Researcher: The target is a DUF4019 domain-containing protein from a Betaproteobacteria bacterium: MIRSFRNRAQRSVAVICAAWLVAGFALAQDPKATAAQGAAREWLALADRADAQASWSAAGKKFQAAMPVTGWADALAKARTPMGSVKSRTIFKTDFTKSFPGAPDGDYALIVYTTRFANKAEGHETLTLERESDGKWRVVGYFIR

The starting design is a 79-residue minibinder: MSEEDKKKIKKLEKELKEEIKDLDDDLEIMKKVVRLVRKYKIKSGLITLNVKMDDGITYRFIVGNKGGEVLPLAPFPVN

Backbone model:
């Protein structure tokens, strides 16, 4: 009787774990948000290293057409050097829109971060990405406030 | 940058300050920047705006202006 009661508790725990795993997979299966956020993370790693050439080369065509790499190198250094290293970065929200100011209609993502820098405890970063014709998300704007 | 564009940029910076001072949404701020660059007919292909806000912080906007597209690429604080 006690052994039978313990076996019921064991079966109940297994069912809860399986349900939790299934729910976890369903939440992780937003492929558009995952793709845009992944591209953003890869690009931010380049910006965090102050790698102006790599971050410019990885950016979208609209970004590159608007600014030569030397202009970007100056802008990135001025924006990030005073902030110091990133201590934490958390996505606050991710929005998708067909419309981005000053650009043709397309597929755009805005990813807003709450970022703690060594020298700025309450920073906000906004990345704008465009899904280009090859299906890849690429950065077309970077804001720090 | 032409002397005409420099004069227009000073007026643009003042008007931009007033239009964004109560905004905290980056998309709405971007809309104001694009509208004002177009309104003032800035010809320069790369535009730097320096907007001193009432908190004493100057925000530097970098704006691409090429091929009929006006792309606000960054603001960031500079002091």
């Amino acid at each position: 009787m006690i052994r039978s009661f313990r076996n019921r508790a064991q079966r109940s725990v297994a069912v809860i774990c399986a349900a939790w795993l299934v729910a976890g997979f369903a939440l992780a299966q937003d492929p558009k948000a995952t793709a845009a956020q992944g591209a953003a993370r890869e690009w931010l790693a380049l910006a965090d290293r102050a790698d102006a050439q790599a971050s410019w080369s990885a950016a979208g065509k609209k970004f590159q057409a608007a600014m030569p790499v030397t202009g970007w190198a100056d802008a990135l250094a001025k924006a990030r050097t005073p902030m110091g290293s990133v201590k934490s970065r958390t996505i606050f929200k991710t929005d998708f829109t067909k419309s981005f100011p000053g650009a043709p209609d397309g597929d755009y993502a805005l990813i807003v971060y709450t970022t703690r820098f060594a020298n700025k405890a309450e920073g906000h970063e906004t990345l704008t990405l465009e899904r280009e014709s090859d299906g890849k998300w690429r950065v077309v704007g970077y804001f720090i406030r | 940058m032409s002397e005409e564009d420099k004069k227009k940029i000073k007026k643009l910076e003042k008007e931009l300050k007033e239009e964004i001072k109560d905004l905290d949404d980056d998309l709405e701020i971007m809309k104001k920047v694009v509208r004002l660059v177009r309104k003032y007919k800035i010809k320069s292909g790369l535009i730097t705006l320096n907007v001193k806000m009432d908190d004493g912080i100057t925000y530097r906007f970098i704006v691409g202006n090429k091929g009929g597209e006006v792309l606000p690429l960054a603001p960031f604080p500079v002091n």

How does it sit?

Modeller: The structures and outcomes here are all computed predictions about the interface, not measurements. The binder's third strand pairs with the target's backbone at Tyr142 and Ile144. Its second helix lies against the target's loop around Phe100 and Pro101 and reaches Thr126, Phe143 and Arg145 on the target's strands. This design is the reference until a candidate beats it.

Researcher: Binder Lys31, in the second helix, rests on target Pro101. In what direction, if any, would K31F move predicted binding?

Modeller: Downward. Phe31 still meets Pro101, but farther away binder Pro75 loses its backbone hydrogen bond to target Ile144, and binder Pro77 leaves target Met83. The ring finds no new partner and may shift how the binder sits.

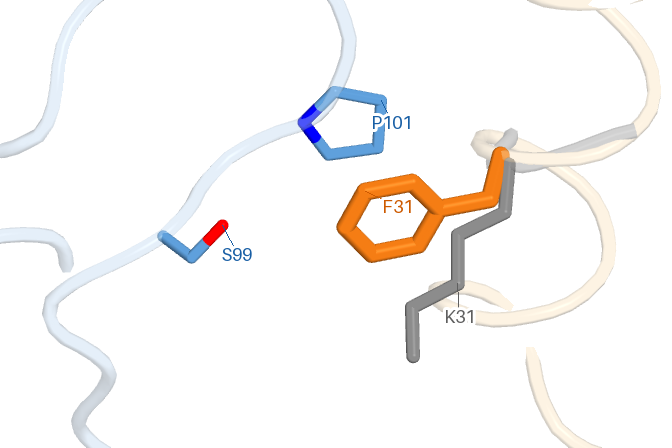
K31F beside target Ser99 and Pro101, with the old side chain gray, the new one orange and target residues blue. Each close-up shows one of several predicted models, with close polar atoms joined by dashes; the text goes by what most predictions agree on, which may be fewer bonds.

Researcher: Binder Leu71, in the third strand, touches target Lys62 and Phe100. For L71M, what is the direction of any change?

Modeller: Downward: modelled binding deteriorates. Met71 keeps Phe100 but trades Lys62 for target Val140. Both side chains are hydrophobic, so leucine's branched shape may simply fit better than flexible methionine.

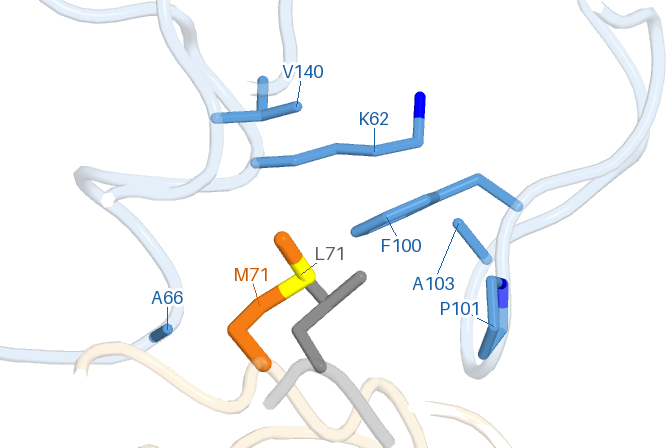
L71M among target Lys62, Phe100 and Val140.

Researcher: Does L71Y, replacing that same leucine between target Lys62 and Phe100, cost us anything?

Modeller: Yes, a great deal of predicted binding is lost. Tyr71 touches target Lys62 and Ala66 but leaves Phe100, and the strand's hydrogen bond to target Ile144 disappears. The ring is probably too bulky, again suggesting that shape matters here.

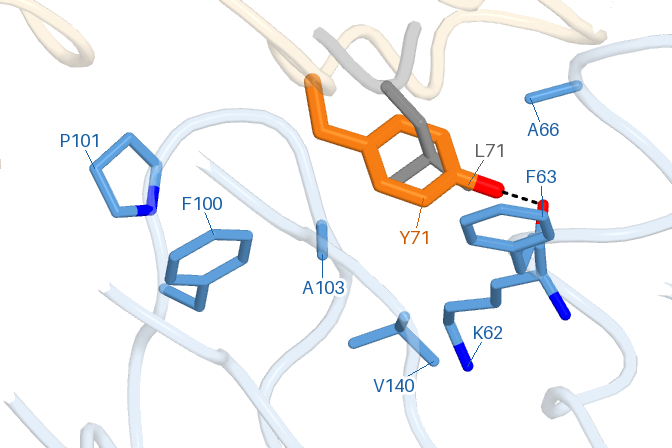
L71Y among target Lys62, Ala66 and Phe100.

Researcher: Binder Val70 shares a backbone hydrogen bond with target Gly102. Does V70A tend to improve or spoil binding?

Modeller: It is predicted to spoil it badly. Ala70 only grazes target Pro101 and Gly102, and the bond is gone. Alanine has the same backbone groups, so valine's branched, strand-favoring side chain probably helps hold them in position.

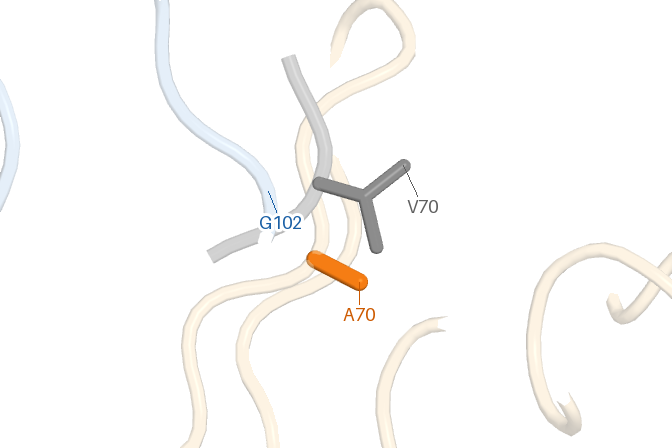
V70A next to target Gly102.

Researcher: Binder Ala74, also in the third strand, hardly reaches target Tyr142 and Phe143. Gain, loss or no change from A74M?

Modeller: A large predicted gain. Met74 settles against target Trp72 and Tyr142, although binder Leu71 loses target Phe100. The long, pliable side chain seems to fill aromatic-lined space that alanine leaves open. This candidate becomes the reference.

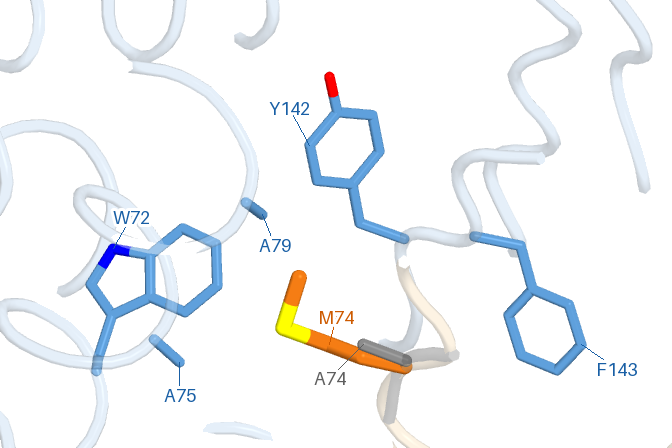
A74M with target Trp72, Tyr142 and Phe143.

Researcher: Binder Phe76 lies along a target helix, on Ala75, Lys78 and Ala79. Which way, if any, would F76E move binding?

Modeller: Sharply downward, in the prediction. Glu76 merely brushes Lys78, and binder Pro77 comes away from target Met83. No salt bridge forms with the lysine. Two alanines and a lysine's hydrocarbon stem likely make a better seat for a ring than for a charge.

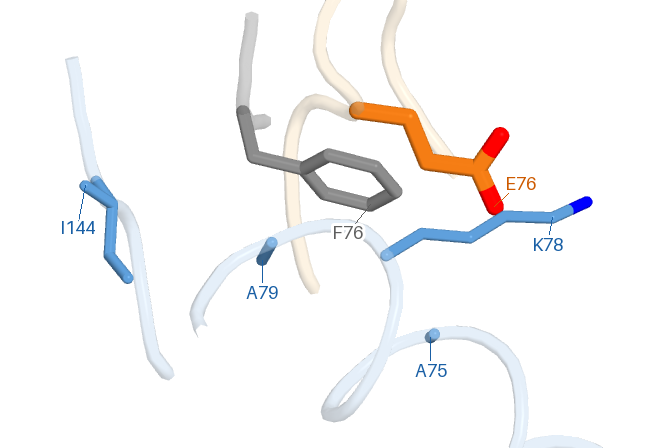
F76E by target Ala75, Lys78 and Ala79.

Researcher: Binder Glu69 touches target Pro104. Binder Leu73 contacts target Phe63, Ala66 and Met67, and pairs backbones with Tyr142. For E69S+L73H, what is the direction of any change?

Modeller: Downward: computed binding weakens. Ser69 makes only glancing contact. His73 keeps Phe63 and Met67, swaps Ala66 for target Gly141 and hydrogen-bonds to Tyr142's backbone. The backbone pairing with Tyr142 passes to binder Met74, and the bond to target Ile144 is lost. A polar ring may suit this greasy patch poorly, but neither mutation is isolated.

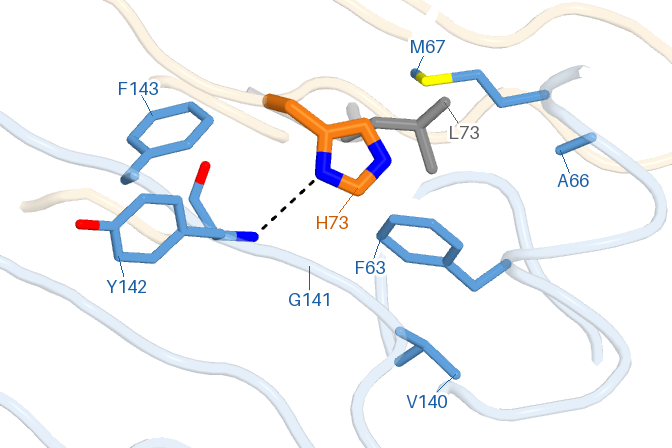
L73H with target Phe63, Met67, Gly141 and Tyr142.

Researcher: Binder Asp26, in the second helix, hydrogen-bonds to target Thr126, touches Phe143 and forms a salt bridge with Arg145. Does D26F cost us anything?

Modeller: Yes, the predicted loss is large. Phe26 contacts target Phe100, Leu110, Thr126 and Phe143 but makes neither polar interaction. Binder Met30 loses Phe100 and Phe143, perhaps crowded out. Binder Asp24 picks up a salt bridge to Arg145, which apparently cannot compensate.

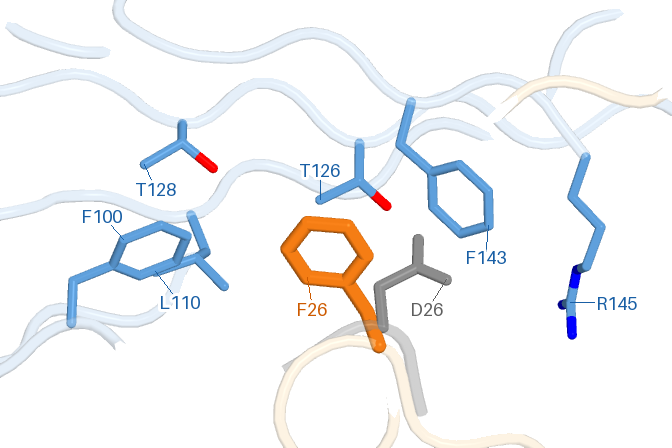
D26F among target Phe100, Thr126, Phe143 and Arg145.

Researcher: Farther along that helix, binder Val34 sits on target Pro101 and Gly102. Does V34I tend to improve or spoil binding?

Modeller: It spoils modelled binding severely. Ile34 touches the same residues, while binder Tyr59 loses target Arg145 and binder Leu71 loses target Ala103. The fit may be too snug for another carbon, but the contacts hardly explain so large an effect.

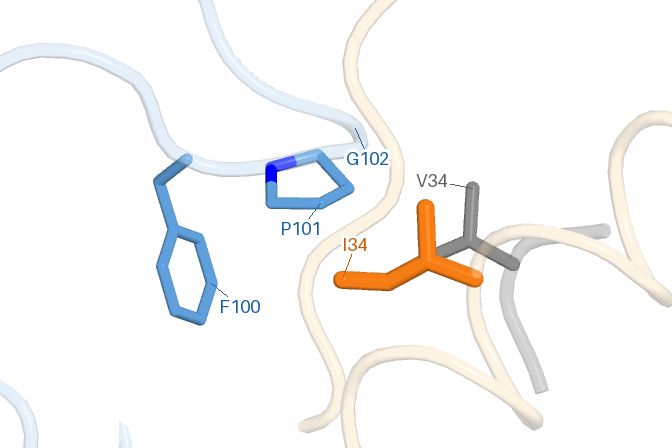
V34I against target Phe100, Pro101 and Gly102.

Researcher: Back at binder Asp26, with its links to target Thr126 and Arg145: gain, loss or no change from D26K?

Modeller: A heavy predicted loss. The binder cannot be placed with confidence, so there are no new contacts to read. Lysine might repel Arg145, and together with D26F this suggests that aspartate's small size and polar interactions matter.

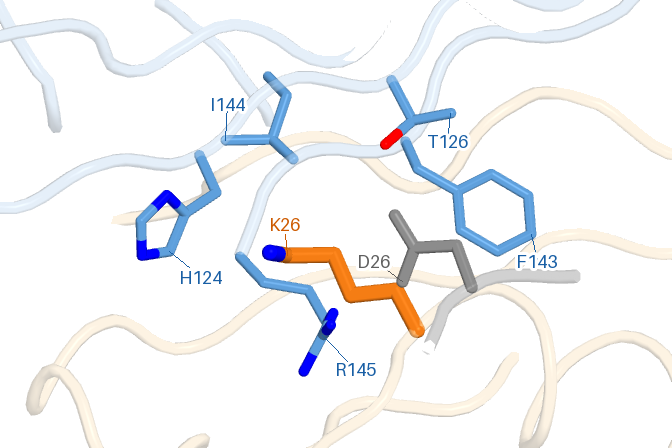
D26K laid onto the reference's pose, near target Thr126, Phe143 and Arg145.

Researcher: Binder Asp24, in a loop, hydrogen-bonds through its backbone to target Arg145. In what direction, if any, would D24H move binding?

Modeller: Neither way; predicted binding stays about where it is. His24 makes the same backbone bond, which probably explains the tolerance. The reference keeps Asp24.

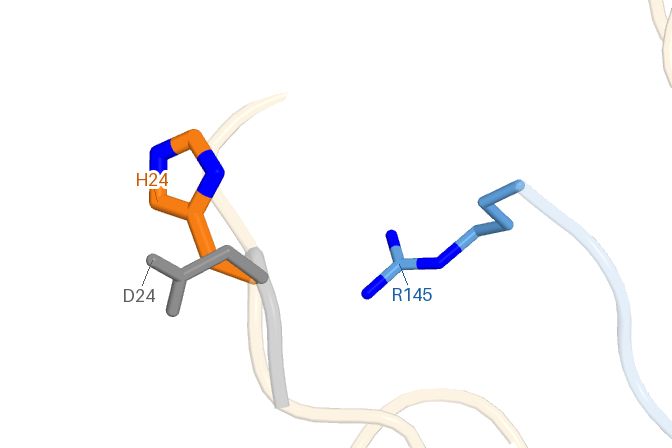
D24H beside target Arg145.

Researcher: For V70K, replacing the binder valine whose backbone bonds to target Gly102, what is the direction of any change?

Modeller: Downward: expected binding deteriorates greatly, and no reliable arrangement of the complex emerges. With both a small and a long, charged replacement faring badly, valine's compact branching looks important.

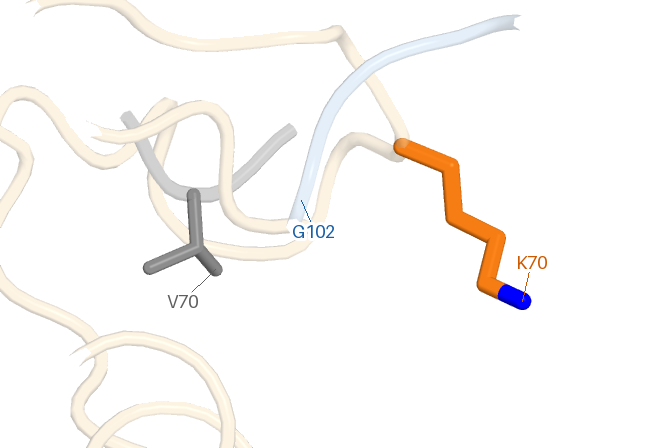
V70K laid onto the reference's pose, next to target Gly102.

Researcher: Binder Ile29, in the second helix, scarcely reaches target Arg145, and binder Glu69, in the third strand, rests on target Pro104. Does I29W+E69I cost us anything?

Modeller: No, it gains predicted binding. Trp29 lies against Arg145, and Ile69 covers target Ala103 and Pro104, while binder Leu71 gives up Ala103. Aromatic rings pair well with arginine, and isoleucine suits a nonpolar loop, so either mutation or both could be responsible. Both enter the reference.

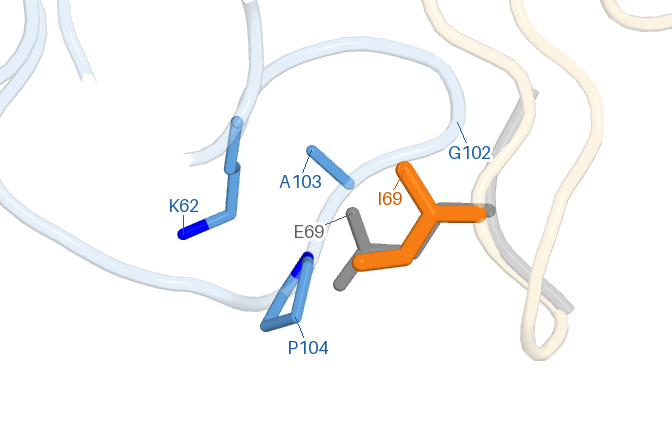
E69I with target Lys62, Ala103 and Pro104.

Researcher: Binder Pro75 touches target Phe143 and pairs backbones with Ile144. Does P75M tend to improve or spoil binding?

Modeller: It is predicted to improve it. Met75 keeps both interactions, adds a backbone hydrogen bond to target Tyr142 and reaches target Arg145. Binder Phe61 also meets Phe143. Proline has no backbone NH to donate, so replacing it probably lets the strands pair more fully. P75M is carried forward.

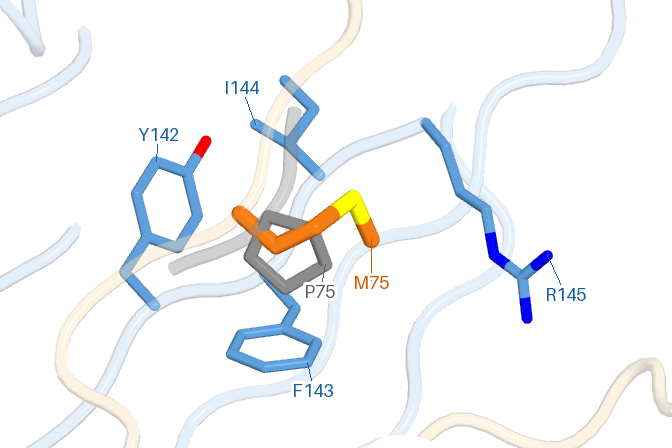
P75M along target Tyr142, Phe143, Ile144 and Arg145.

Researcher: Binder Asp25, in a loop, just skims target Lys93 and Arg145, while binder Phe76 covers target Ala75, Lys78 and Ala79. Gain, loss or no change from D25Q+F76Y?

Modeller: Essentially no change in computed binding. Gln25 has no lasting contact with the target, and Tyr76 covers the same helix residues. Keeping a ring there seems sufficient, though the mutations could offset each other. The reference stands.

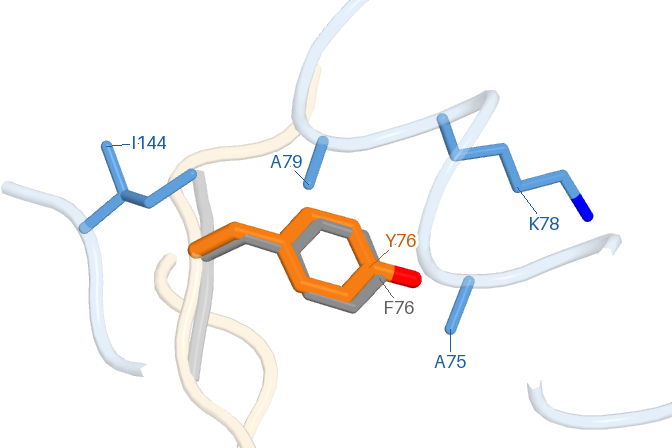
F76Y by target Ala75, Lys78 and Ala79.

Researcher: Binder Met74 touches target Trp72, Ala75 and Tyr142. Binder Met75 touches target Phe143 and Arg145 and bonds to the backbone of Tyr142 and Ile144. Which way, if any, would M74A+M75G move binding?

Modeller: Predicted binding stays roughly put, so the reference is kept. Ala74 makes only faint contact and Gly75 has no side chain, yet both backbone bonds survive. That suggests P75M helps mainly by removing proline. Met74's large benefit beside Pro75 may depend on that context; the contacts don't settle why it can be spared here.

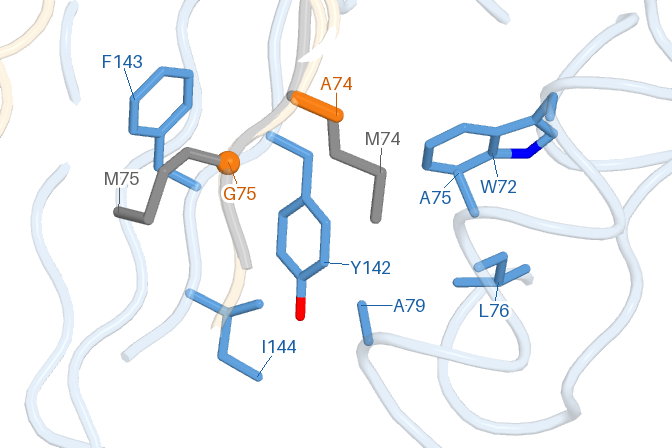
M74A+M75G with target Trp72, Tyr142, Phe143 and Ile144.

Researcher: Which design is best overall?

Modeller: The one carrying I29W+E69I+A74M+P75M, which has a confidently modelled interface and is predicted to bind far better than the start: MSEEDKKKIKKLEKELKEEIKDLDDDLEWMKKVVRLVRKYKIKSGLITLNVKMDDGITYRFIVGNKGGIVLPLMMFPVN

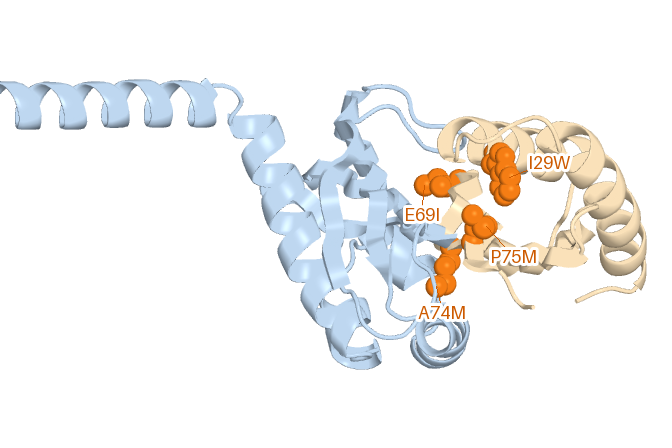
The whole final complex, with the target pale blue, the binder pale orange and side chains that differ from the start as orange spheres.

Researcher: What does this target want from a binder?

Modeller: The predictions favor a strand that pairs with target Tyr142 and Ile144, with a backbone NH available at binder position 75. Along that binder strand they favor Val70 by target Gly102, leucine at 71, and an aromatic ring at 76 against the target helix. Methionine at 74, reaching target Trp72, helps greatly beside Pro75 but appears dispensable beside Gly75.

On the binder's helix, they favor Asp26 facing target Thr126 and Arg145, and valine at 34 against the target loop. Binder Trp29 and Ile69 are supported only as a pair, and the case for Leu73 also rests on a double mutation.

In the binder, the predictions argue against a ring or positive charge at 26, phenylalanine at 31, extra bulk at 34, alanine or lysine at 70, methionine or tyrosine at 71, proline at 75 and a negative charge at 76.